Researcher: The site on 7-carboxy-7-deazaguanine synthase mixes charged side chains with exposed hydrophobic ones. How can a nanobody cover the greasy patches while satisfying the polar groups it takes out of water?

The target sequence is: MIHKKDEIKFVLCSREDYDWAKKILDQYQLTEKCHVLFSPVYQKLNTTDLGNWILEDHLPVRLQIQLHKLLWGEKPGV

The starting nanobody is: EVQLVESGGGLVQAGGSLRLSCVASGIGIIILTVAWYRQPPGNERDWVATIGPASTDYADSVKGRFTVSRDNAKNTLYLQMNSLEPEDTATYYCWDLNRDIWGQGTLVTVSS

Predicted starting complex, target first:
């Protein structure tokens, strides 16, 4: 029988959201239980900044970008 | 399937107030990051406000007049609109950024 970890995605608008998410990861030990994804809101949180924060804090999370939004922005249906 | 439903739109006189709701329906839904957009008649959708898990942000044109909030127990987001002006006339949409889904919109008409 194959068991899969759940995924939890945090869509972050700011440093404050990032700090909140870090507290939640630590409080519930989520990175030990689940695959954790951090995704920046396009034009609200710079992707490079988020990546640097993750690296500096040594967080075992994945940085996810929405390629569709990166290429065409936040226009629905594109 | 997960759906967002906006409500609370209607006709209001300039200077008045409306409270819009965005209700998430579906099994096991939790709303974390939501944006409000509006589409004035004949125009493109404009960003209004965003509410994240720990922060909010507003377009300059609505700061001080509009407030976003959430009621996690009801899976509902609110947009409180005060001091409404005719240029606020638009269809208002909520957008769940975690799941990339939009509501159907609710029309707000502000008369002079």
């Amino acid at each position: 029988m194959i068991h899969k970890k759940d995924e939890i995605k945090f869509v972050l608008c700011s440093r404050e959201d990032y700090d909140w998410a870090k507290k939640i990861l630590d409080q519930y030990q989520l990175t030990e239980k689940c695959h954790v994804l951090f995704s920046p809101v396009y034009q609200k949180l710079n992707t490079t900044d988020l990546g640097n924060w993750i690296l500096e804090d040594h967080l075992p999370v994945r940085l996810q970008i929405q390629l569709h939004k990166l290429l065409w922005g936040e226009k629905p249906g594109v | 399937e997960v759906q967002l439903v906006e409500s609370g739109g209607g006709l209001v006189q300039a200077g008045g107030s409306l409270r819009l709701s965005c209700v998430a329906s579906g099994i096991g839904i939790i709303i974390l990051t939501v944006a409000w957009y509006r589409q004035p008649p004949g125009n493109e959708r404009d960003w209004v406000a965003t509410i994240g898990p720990a922060s909010t942000d507003y377009a300059d044109s609505v700061k001080g007049r509009f407030t976003v909030s959430r009621d996690n127990a009801k899976n509902t987001l609110y947009l409180q609109m005060n001091s409404l002006e005719p240029e606020d006339t638009a269809t208002y949409y909520c957008w769940d950024l975690n799941r990339d889904i939009w509501g159907q919109g609710t029309l707000v008409t502000v008369s002079s």

Modeller: All the structures and binding effects here come from computation, not experiment. Numbering runs sequentially along each chain, without an antibody scheme. Mutations are always in the binder, and each variant is built on and compared with the reference, the best design so far.

Researcher: Take T33M, T50D and W95R. In CDR1, Thr33 packs against target Val11 and hydrogen-bonds to its backbone. Thr50 in CDR2 grazes target Cys13 and Lys44, and Trp95 in CDR3 rests on target Lys69 and Glu74.

Modeller: The combination is predicted to be strongly deleterious, with no reliable bound pose. Methionine lacks threonine's hydroxyl, which may matter, but the two new charges could also be responsible.

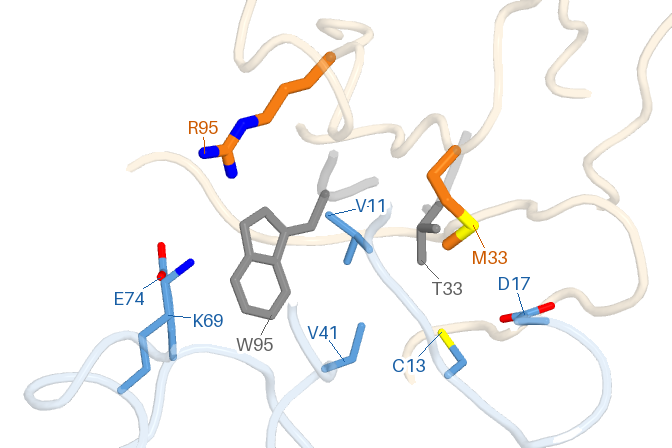
T33M and W95R near target Val11, Lys69 and Glu74, with old side chains gray, new ones orange and target residues blue. Each close-up shows one of several predicted models, with close polar atoms joined by dashes; the description keeps to bonds found in a majority of the models.

Researcher: What about G52P and P53Y in CDR2? Gly52 brushes target Cys13 and Asp17, while Pro53 lies against target Asp17 and Trp20.

Modeller: They are expected to reduce affinity sharply, and no convincing complex forms. Shifting the proline changes which backbone angles are restricted, so the loop may lose its shape.

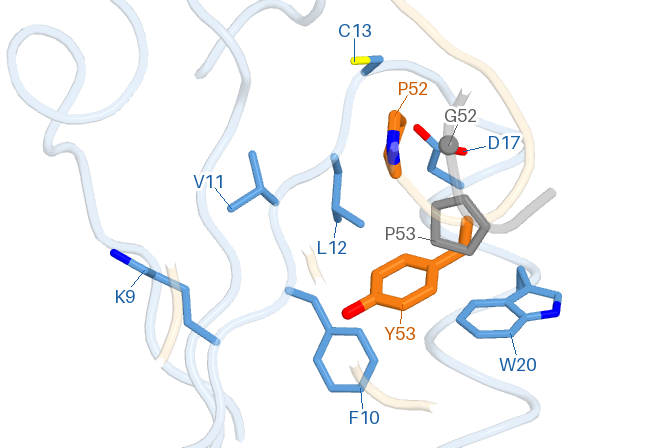
G52P and P53Y beside target Cys13, Asp17 and Trp20.

Researcher: And T50G, P53V and S55E? Thr50 and Pro53 sit as before, and Ser55, also in CDR2, hydrogen-bonds to target Ser14 and Asp17.

Modeller: This variant is predicted to be highly deleterious and has no dependable pose. Glutamate would put a negative charge beside target Asp17, one plausible cause among the three mutations.

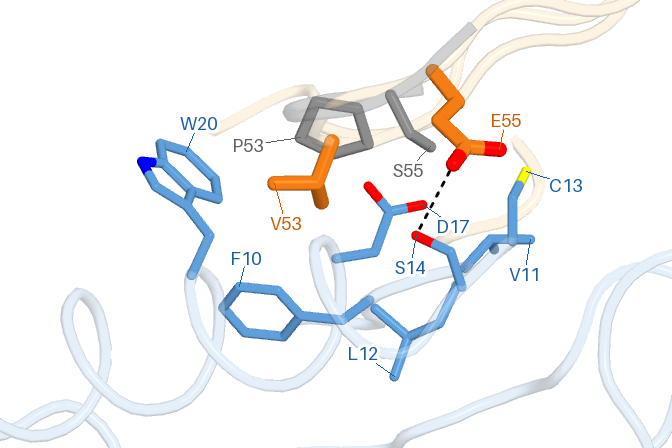
P53V and S55E with target Ser14, Asp17 and Trp20.

Researcher: I29V, I30R and I31L replace CDR1 isoleucines that make no steady contact with the target. What follows?

Modeller: They are expected to enhance affinity, and all three enter the reference. Arg30 and Leu31 both pack on target Trp20, while Val29 remains out of contact. Covering more of that aromatic ring probably helps, though the individual contributions are unresolved.

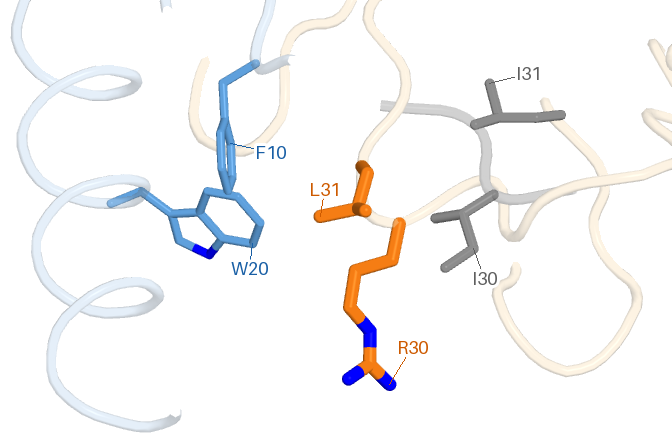
I30R and I31L near target Phe10 and Trp20, with the old binder laid onto the new pose.

Researcher: Consider T50V, G52A and W95K. In this reference Thr50 packs on target Lys44, Gly52 skims target Cys13 and Asp17, and Trp95 only grazes target Lys69.

Modeller: The set is predicted to be beneficial and is carried forward. Val50 packs on target Cys13 and Leu70, Ala52 also meets Cys13, and Lys95 forms a salt bridge with target Glu74. Binder Ala54 gains packing on target Asp17 as Pro53 loses it, and Arg30 eases off target Trp20. Small nonpolar groups around the cysteine and a complementary charge are both reasonable explanations.

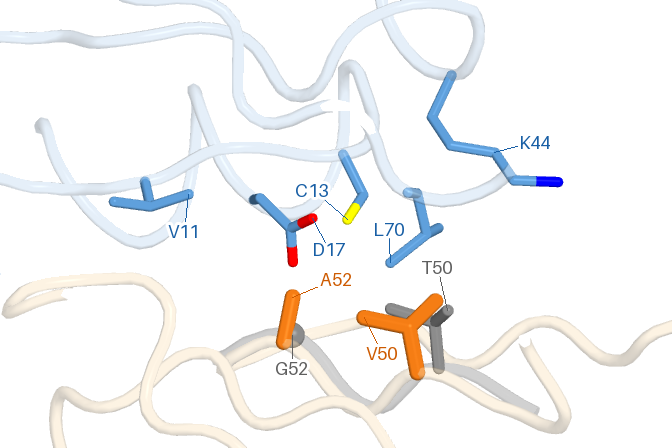
T50V and G52A around target Cys13, Lys44 and Leu70.

Researcher: How do T33V, S55T and N98G fare? Thr33 and Ser55 retain their hydrogen bonds. Asn98 in CDR3 hydrogen-bonds with target Lys9, including its backbone, and packs on target Val11.

Modeller: A large reduction in affinity is expected, with no credible pose. Valine keeps threonine's shape without the hydroxyl, threonine adds a branch to serine, and glycine drops the side chain. Even such modest changes might disturb closely fitted hydrogen bonds.

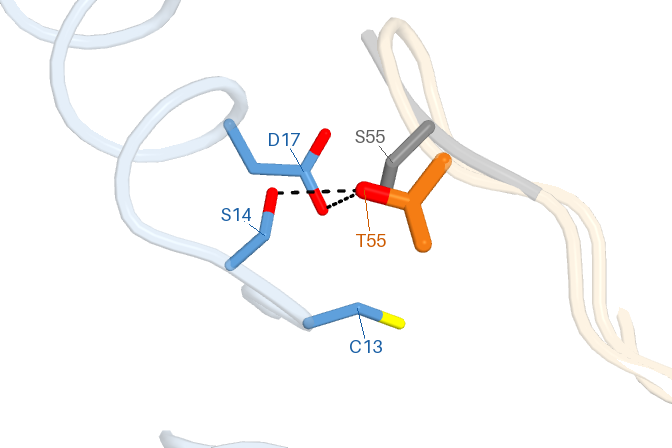
S55T beside target Cys13, Ser14 and Asp17.

Researcher: Suppose we combine L31F, S55G and D57T. Leu31 sits on target Trp20, Ser55 bonds to target Ser14 and Asp17, and Asp57 in CDR2 forms a salt bridge with target Lys44.

Modeller: That is predicted to be severely deleterious, leaving no trustworthy complex. Removing both a hydroxyl and a charge from CDR2 could explain it, so this says little about phenylalanine itself.

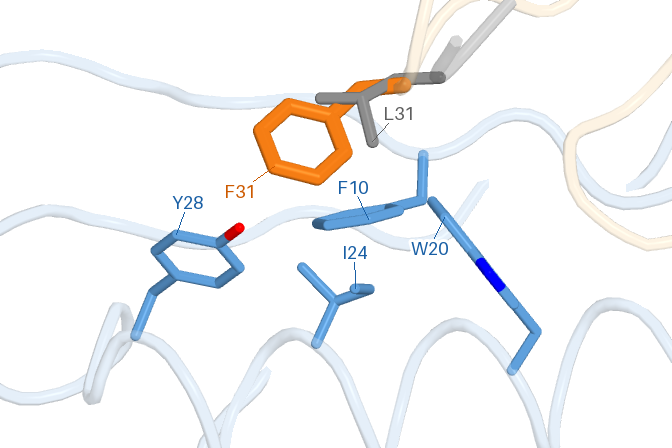
L31F near target Trp20, Ile24 and Tyr28.

Researcher: What of R30Y, A52G and S55I? Arg30 lightly touches target Trp20 and Tyr28, Ala52 packs on target Cys13, and Ser55 has the same polar partners.

Modeller: They are expected to reduce affinity greatly, and the binder finds no reliable placement. Glycine gives up the methyl against the cysteine, and isoleucine's side chain cannot hydrogen-bond to the aspartate. Either might contribute.

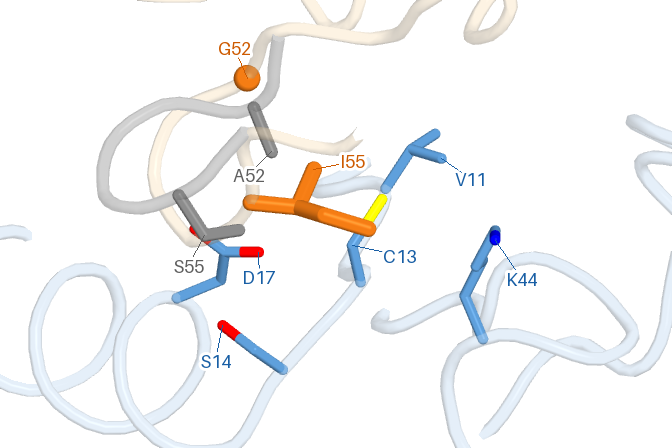
S55I and A52G near target Cys13, Ser14 and Asp17, with the variant laid onto the earlier pose.

Researcher: Now take L31W, T33L and D100T. Leu31 contacts target Trp20, Thr33 holds target Val11, and Asp100 in CDR3 lies near the like-charged target Glu74.

Modeller: The prediction is strongly deleterious, without a settled pose. Any relief of charge repulsion is apparently outweighed, perhaps by the loss of Thr33's hydroxyl or by tryptophan's bulk.

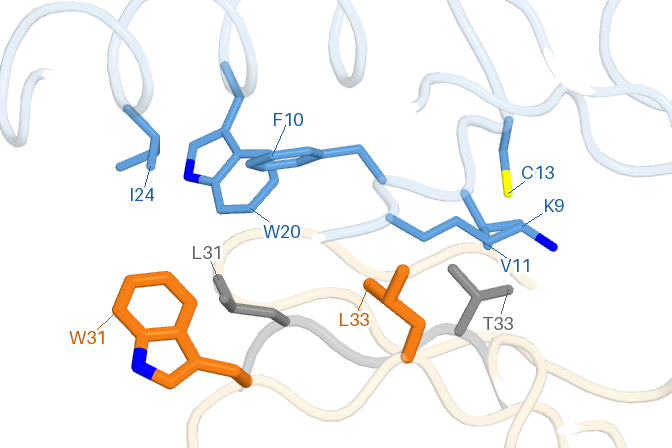
T33L and L31W with target Val11, Trp20 and Ile24.

Researcher: And P53R with K95R? Pro53 packs on target Trp20, and Lys95 pairs with target Glu74.

Modeller: This pair is expected to reduce affinity substantially, and no confident complex emerges. Arginine preserves the charge at 95 but has a broader tip, and at 53 it replaces a compact ring with a long, flexible chain. Either could spoil the fit.

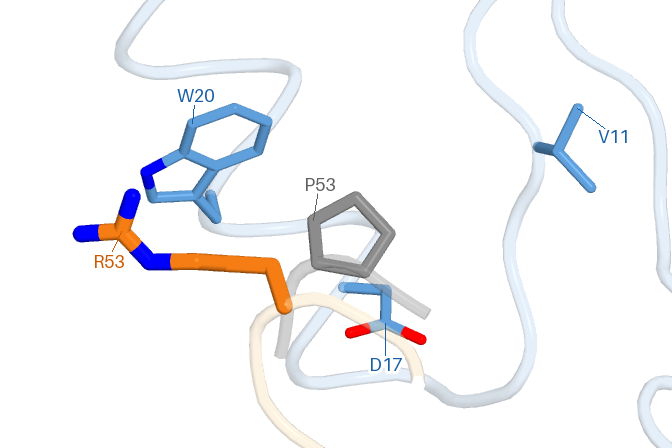
P53R near target Val11, Asp17 and Trp20.

Researcher: R30V and D57A remove Arg30's glancing contact with target Trp20 and Tyr28, and Asp57's salt bridge to target Lys44. What is the effect?

Modeller: They are predicted to be markedly deleterious, although the binder still docks. Ala57 merely packs on Lys44, Val30 has no steady contact, and binder Ala54 loses its packing on Trp20. The missing charge pair is the likeliest cause, though it is not isolated.

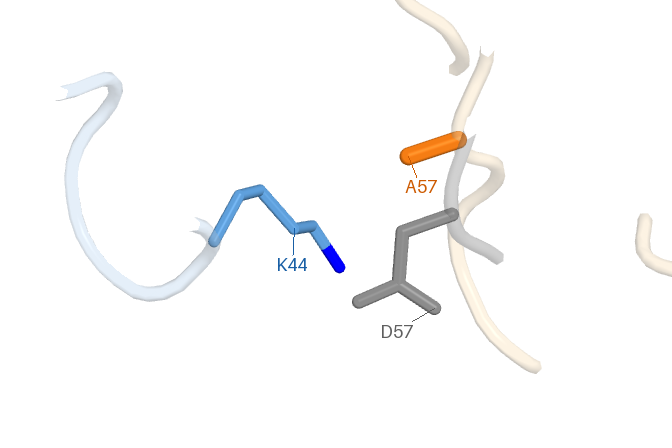
D57A beside target Lys44.

Researcher: What happens with A52W and S55H, where Ala52 meets target Cys13 and Ser55 bonds to target Ser14 and Asp17?

Modeller: Affinity is expected to fall steeply, with no well-defined pose. Both mutations put rings where small side chains lie close to the target, so crowding seems likely.

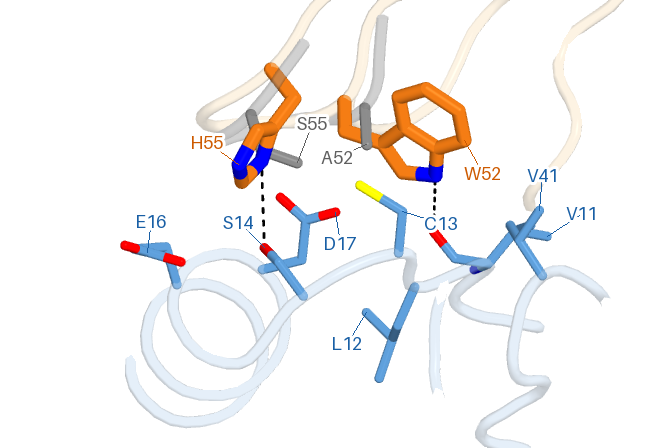
A52W and S55H around target Cys13, Ser14 and Asp17.

Researcher: In CDR3, consider L97F and N98A. Leu97 grazes target Val11, Val41 and Leu70, while Asn98 bonds with target Lys9 and packs on Val11.

Modeller: The pair is predicted to be very deleterious. Phe97 does pack on Val11 and Val41, but Ala98 keeps only the hydrogen bond from its own backbone to Lys9. The added hydrophobic contact may not repay the loss of asparagine's interactions, or the ring may itself fit poorly.

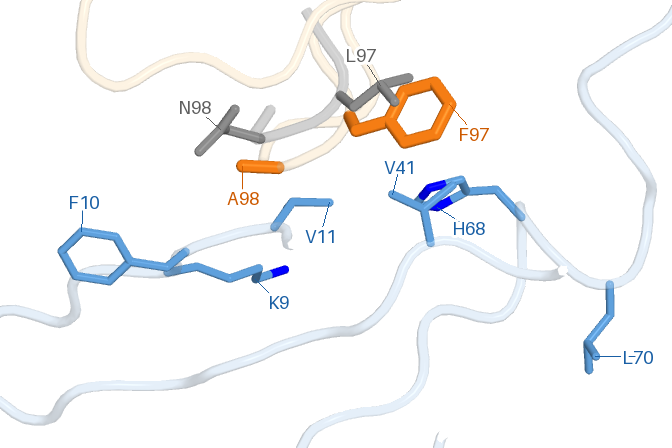
L97F and N98A near target Lys9, Val11 and Val41.

Researcher: How about L31H and A52V? Leu31 lies on target Trp20, and Ala52 on target Cys13.

Modeller: These are expected to reduce affinity considerably. The binder adopts a different pose, with His31 hydrogen-bonding to target Asn52 and Val52 packing on target Thr47 and Ile65. The move suggests that the original site accommodates the branched valine or the more polar histidine badly.

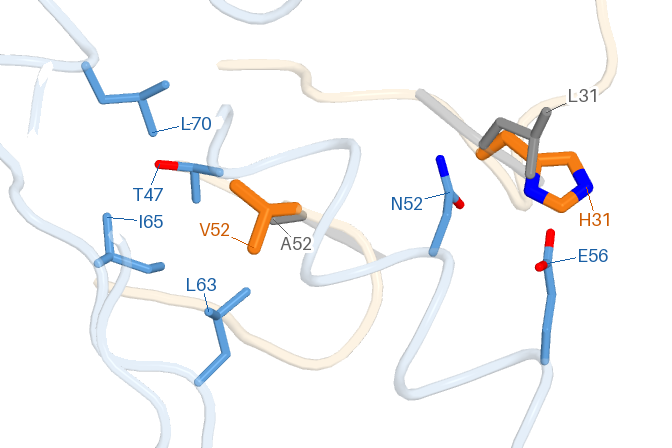
A52V and L31H with target Thr47, Asn52 and Ile65, the old binder laid onto the new pose.

Researcher: R30S, P53A and N98S all shrink side chains. Arg30 brushes target Trp20 and Tyr28, Pro53 packs on Trp20, and Asn98 engages target Lys9 and Val11.

Modeller: Together they are predicted to be strongly deleterious. Ser30 still grazes Trp20, Ala53 packs on it, and Ser98 keeps the Lys9 hydrogen bonds but loses Val11. Binder Asp57 and Leu97 gain packing on target Lys44 and Val11, respectively, yet Ala52 leaves target Cys13 and Ala54 stops packing on target Asp17 and Trp20. CDR2 seems to sit less snugly, possibly for want of proline's rigidity.

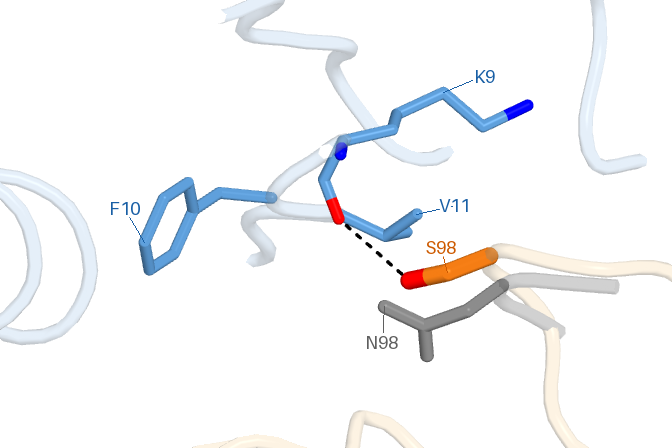
N98S beside target Lys9, Phe10 and Val11.

Researcher: What do L31R, P53R and L97F do? Leu31 and Pro53 both rest on target Trp20, and Leu97 skims target Val11, Val41 and Leu70.

Modeller: A major drop in affinity is expected, and no pose is convincing. Two arginines around the same tryptophan may crowd and repel each other, while phenylalanine's share is unclear.

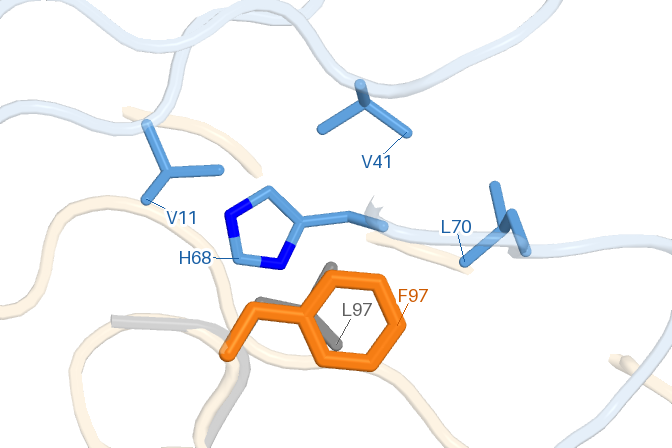
L97F near target Val11, Val41 and Leu70, with the variant laid onto the earlier pose.

Researcher: Take L31F with N98H. Leu31 packs on target Trp20, and Asn98 bonds with target Lys9 and touches target Val11.

Modeller: This variant is predicted to be beneficial and becomes the reference. Phe31 reaches target Ile24 as well as Trp20. His98 preserves asparagine's hydrogen bonds and Val11 contact while adding packing on Lys9, and framework Tyr37 gains packing on target Glu74. Both rings plausibly extend the contact without sacrificing polar interactions. The earlier predicted loss with L31F therefore probably came from its companions, S55G and D57T.

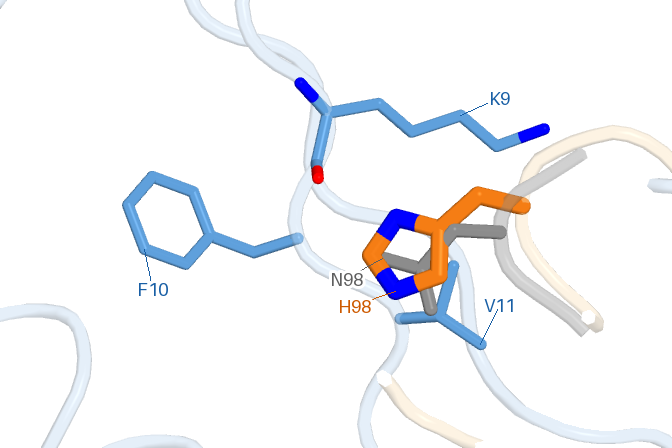
N98H with target Lys9, Phe10 and Val11.

Researcher: And T33K, L97P and H98T? Thr33 bonds to the backbone of target Val11, Leu97 now packs on target Val41, and His98 engages target Lys9 and Val11.

Modeller: They are expected to reduce affinity drastically, with no reliable complex. Lysine brings a charge near target Lys9, and proline may distort the neighboring backbone that bonds to it, but the causes cannot be separated.

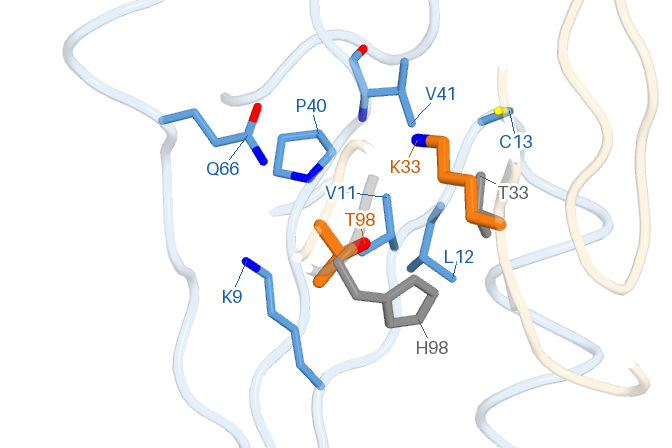
H98T and T33K near target Lys9, Val11 and Cys13, with the variant laid onto the earlier pose.

Researcher: What about P53A with L97F, given that Pro53 packs on target Trp20 and Leu97 on target Val41?

Modeller: The combination is predicted to be highly deleterious and lacks a dependable pose. Each mutation appeared earlier in a variant that docked but had much weaker predicted binding. A looser CDR2 and a bulkier CDR3 may compound each other.

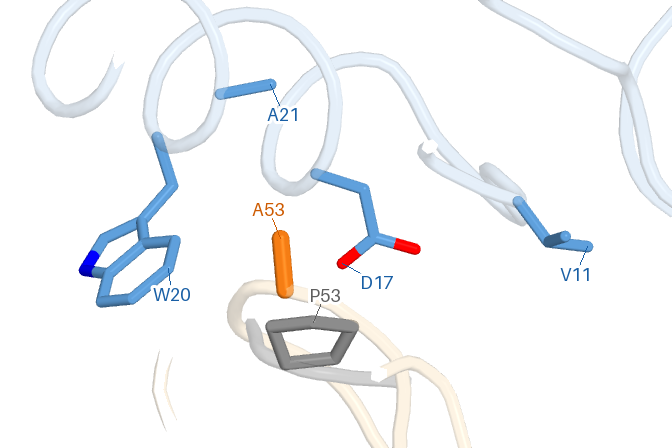
P53A near target Asp17, Trp20 and Ala21.

Researcher: Which design comes out best overall?

Modeller: The one carrying I29V, I30R, I31F, T50V, G52A, W95K and N98H. Its interface is modelled with confidence, and it is expected to bind far better than the starting nanobody.

Its sequence is: EVQLVESGGGLVQAGGSLRLSCVASGIGVRFLTVAWYRQPPGNERDWVAVIAPASTDYADSVKGRFTVSRDNAKNTLYLQMNSLEPEDTATYYCKDLHRDIWGQGTLVTVSS

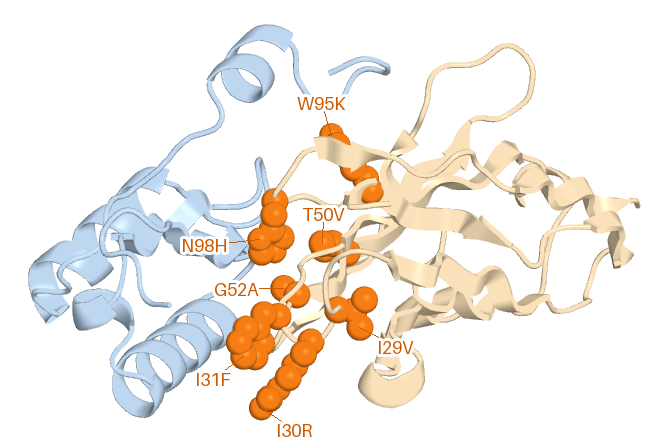
The final complex, with the target pale blue, the binder pale orange and side chains that differ from the start as orange spheres.

Researcher: So what does this target want from a binder?

Modeller: The predictions favor hydrophobic cover for target Trp20, from binder Phe31, Pro53 and Ala54, and small nonpolar side chains against target Cys13, from Val50 and Ala52. Binder Leu97 packs on target Val41, while framework Trp47 and Arg45 rest on target Lys44 and Pro76.

They also favor closely fitted hydrogen bonds: binder Thr33 to the backbone of target Val11, Ser55 to target Ser14 and Asp17, His98 to target Lys9, and Tyr37 to target Glu74. Salt bridges join binder Asp57, Lys95 and Asp100 to target Lys44, Glu74 and Lys69, respectively.

They disfavor variants that replace Thr33, Pro53, Ser55, Asp57 or Leu97, enlarge Ala52, shrink position 98 or put arginine at 95. Since every mutation came with others, these are patterns across combinations, and the effect of any single change remains an inference.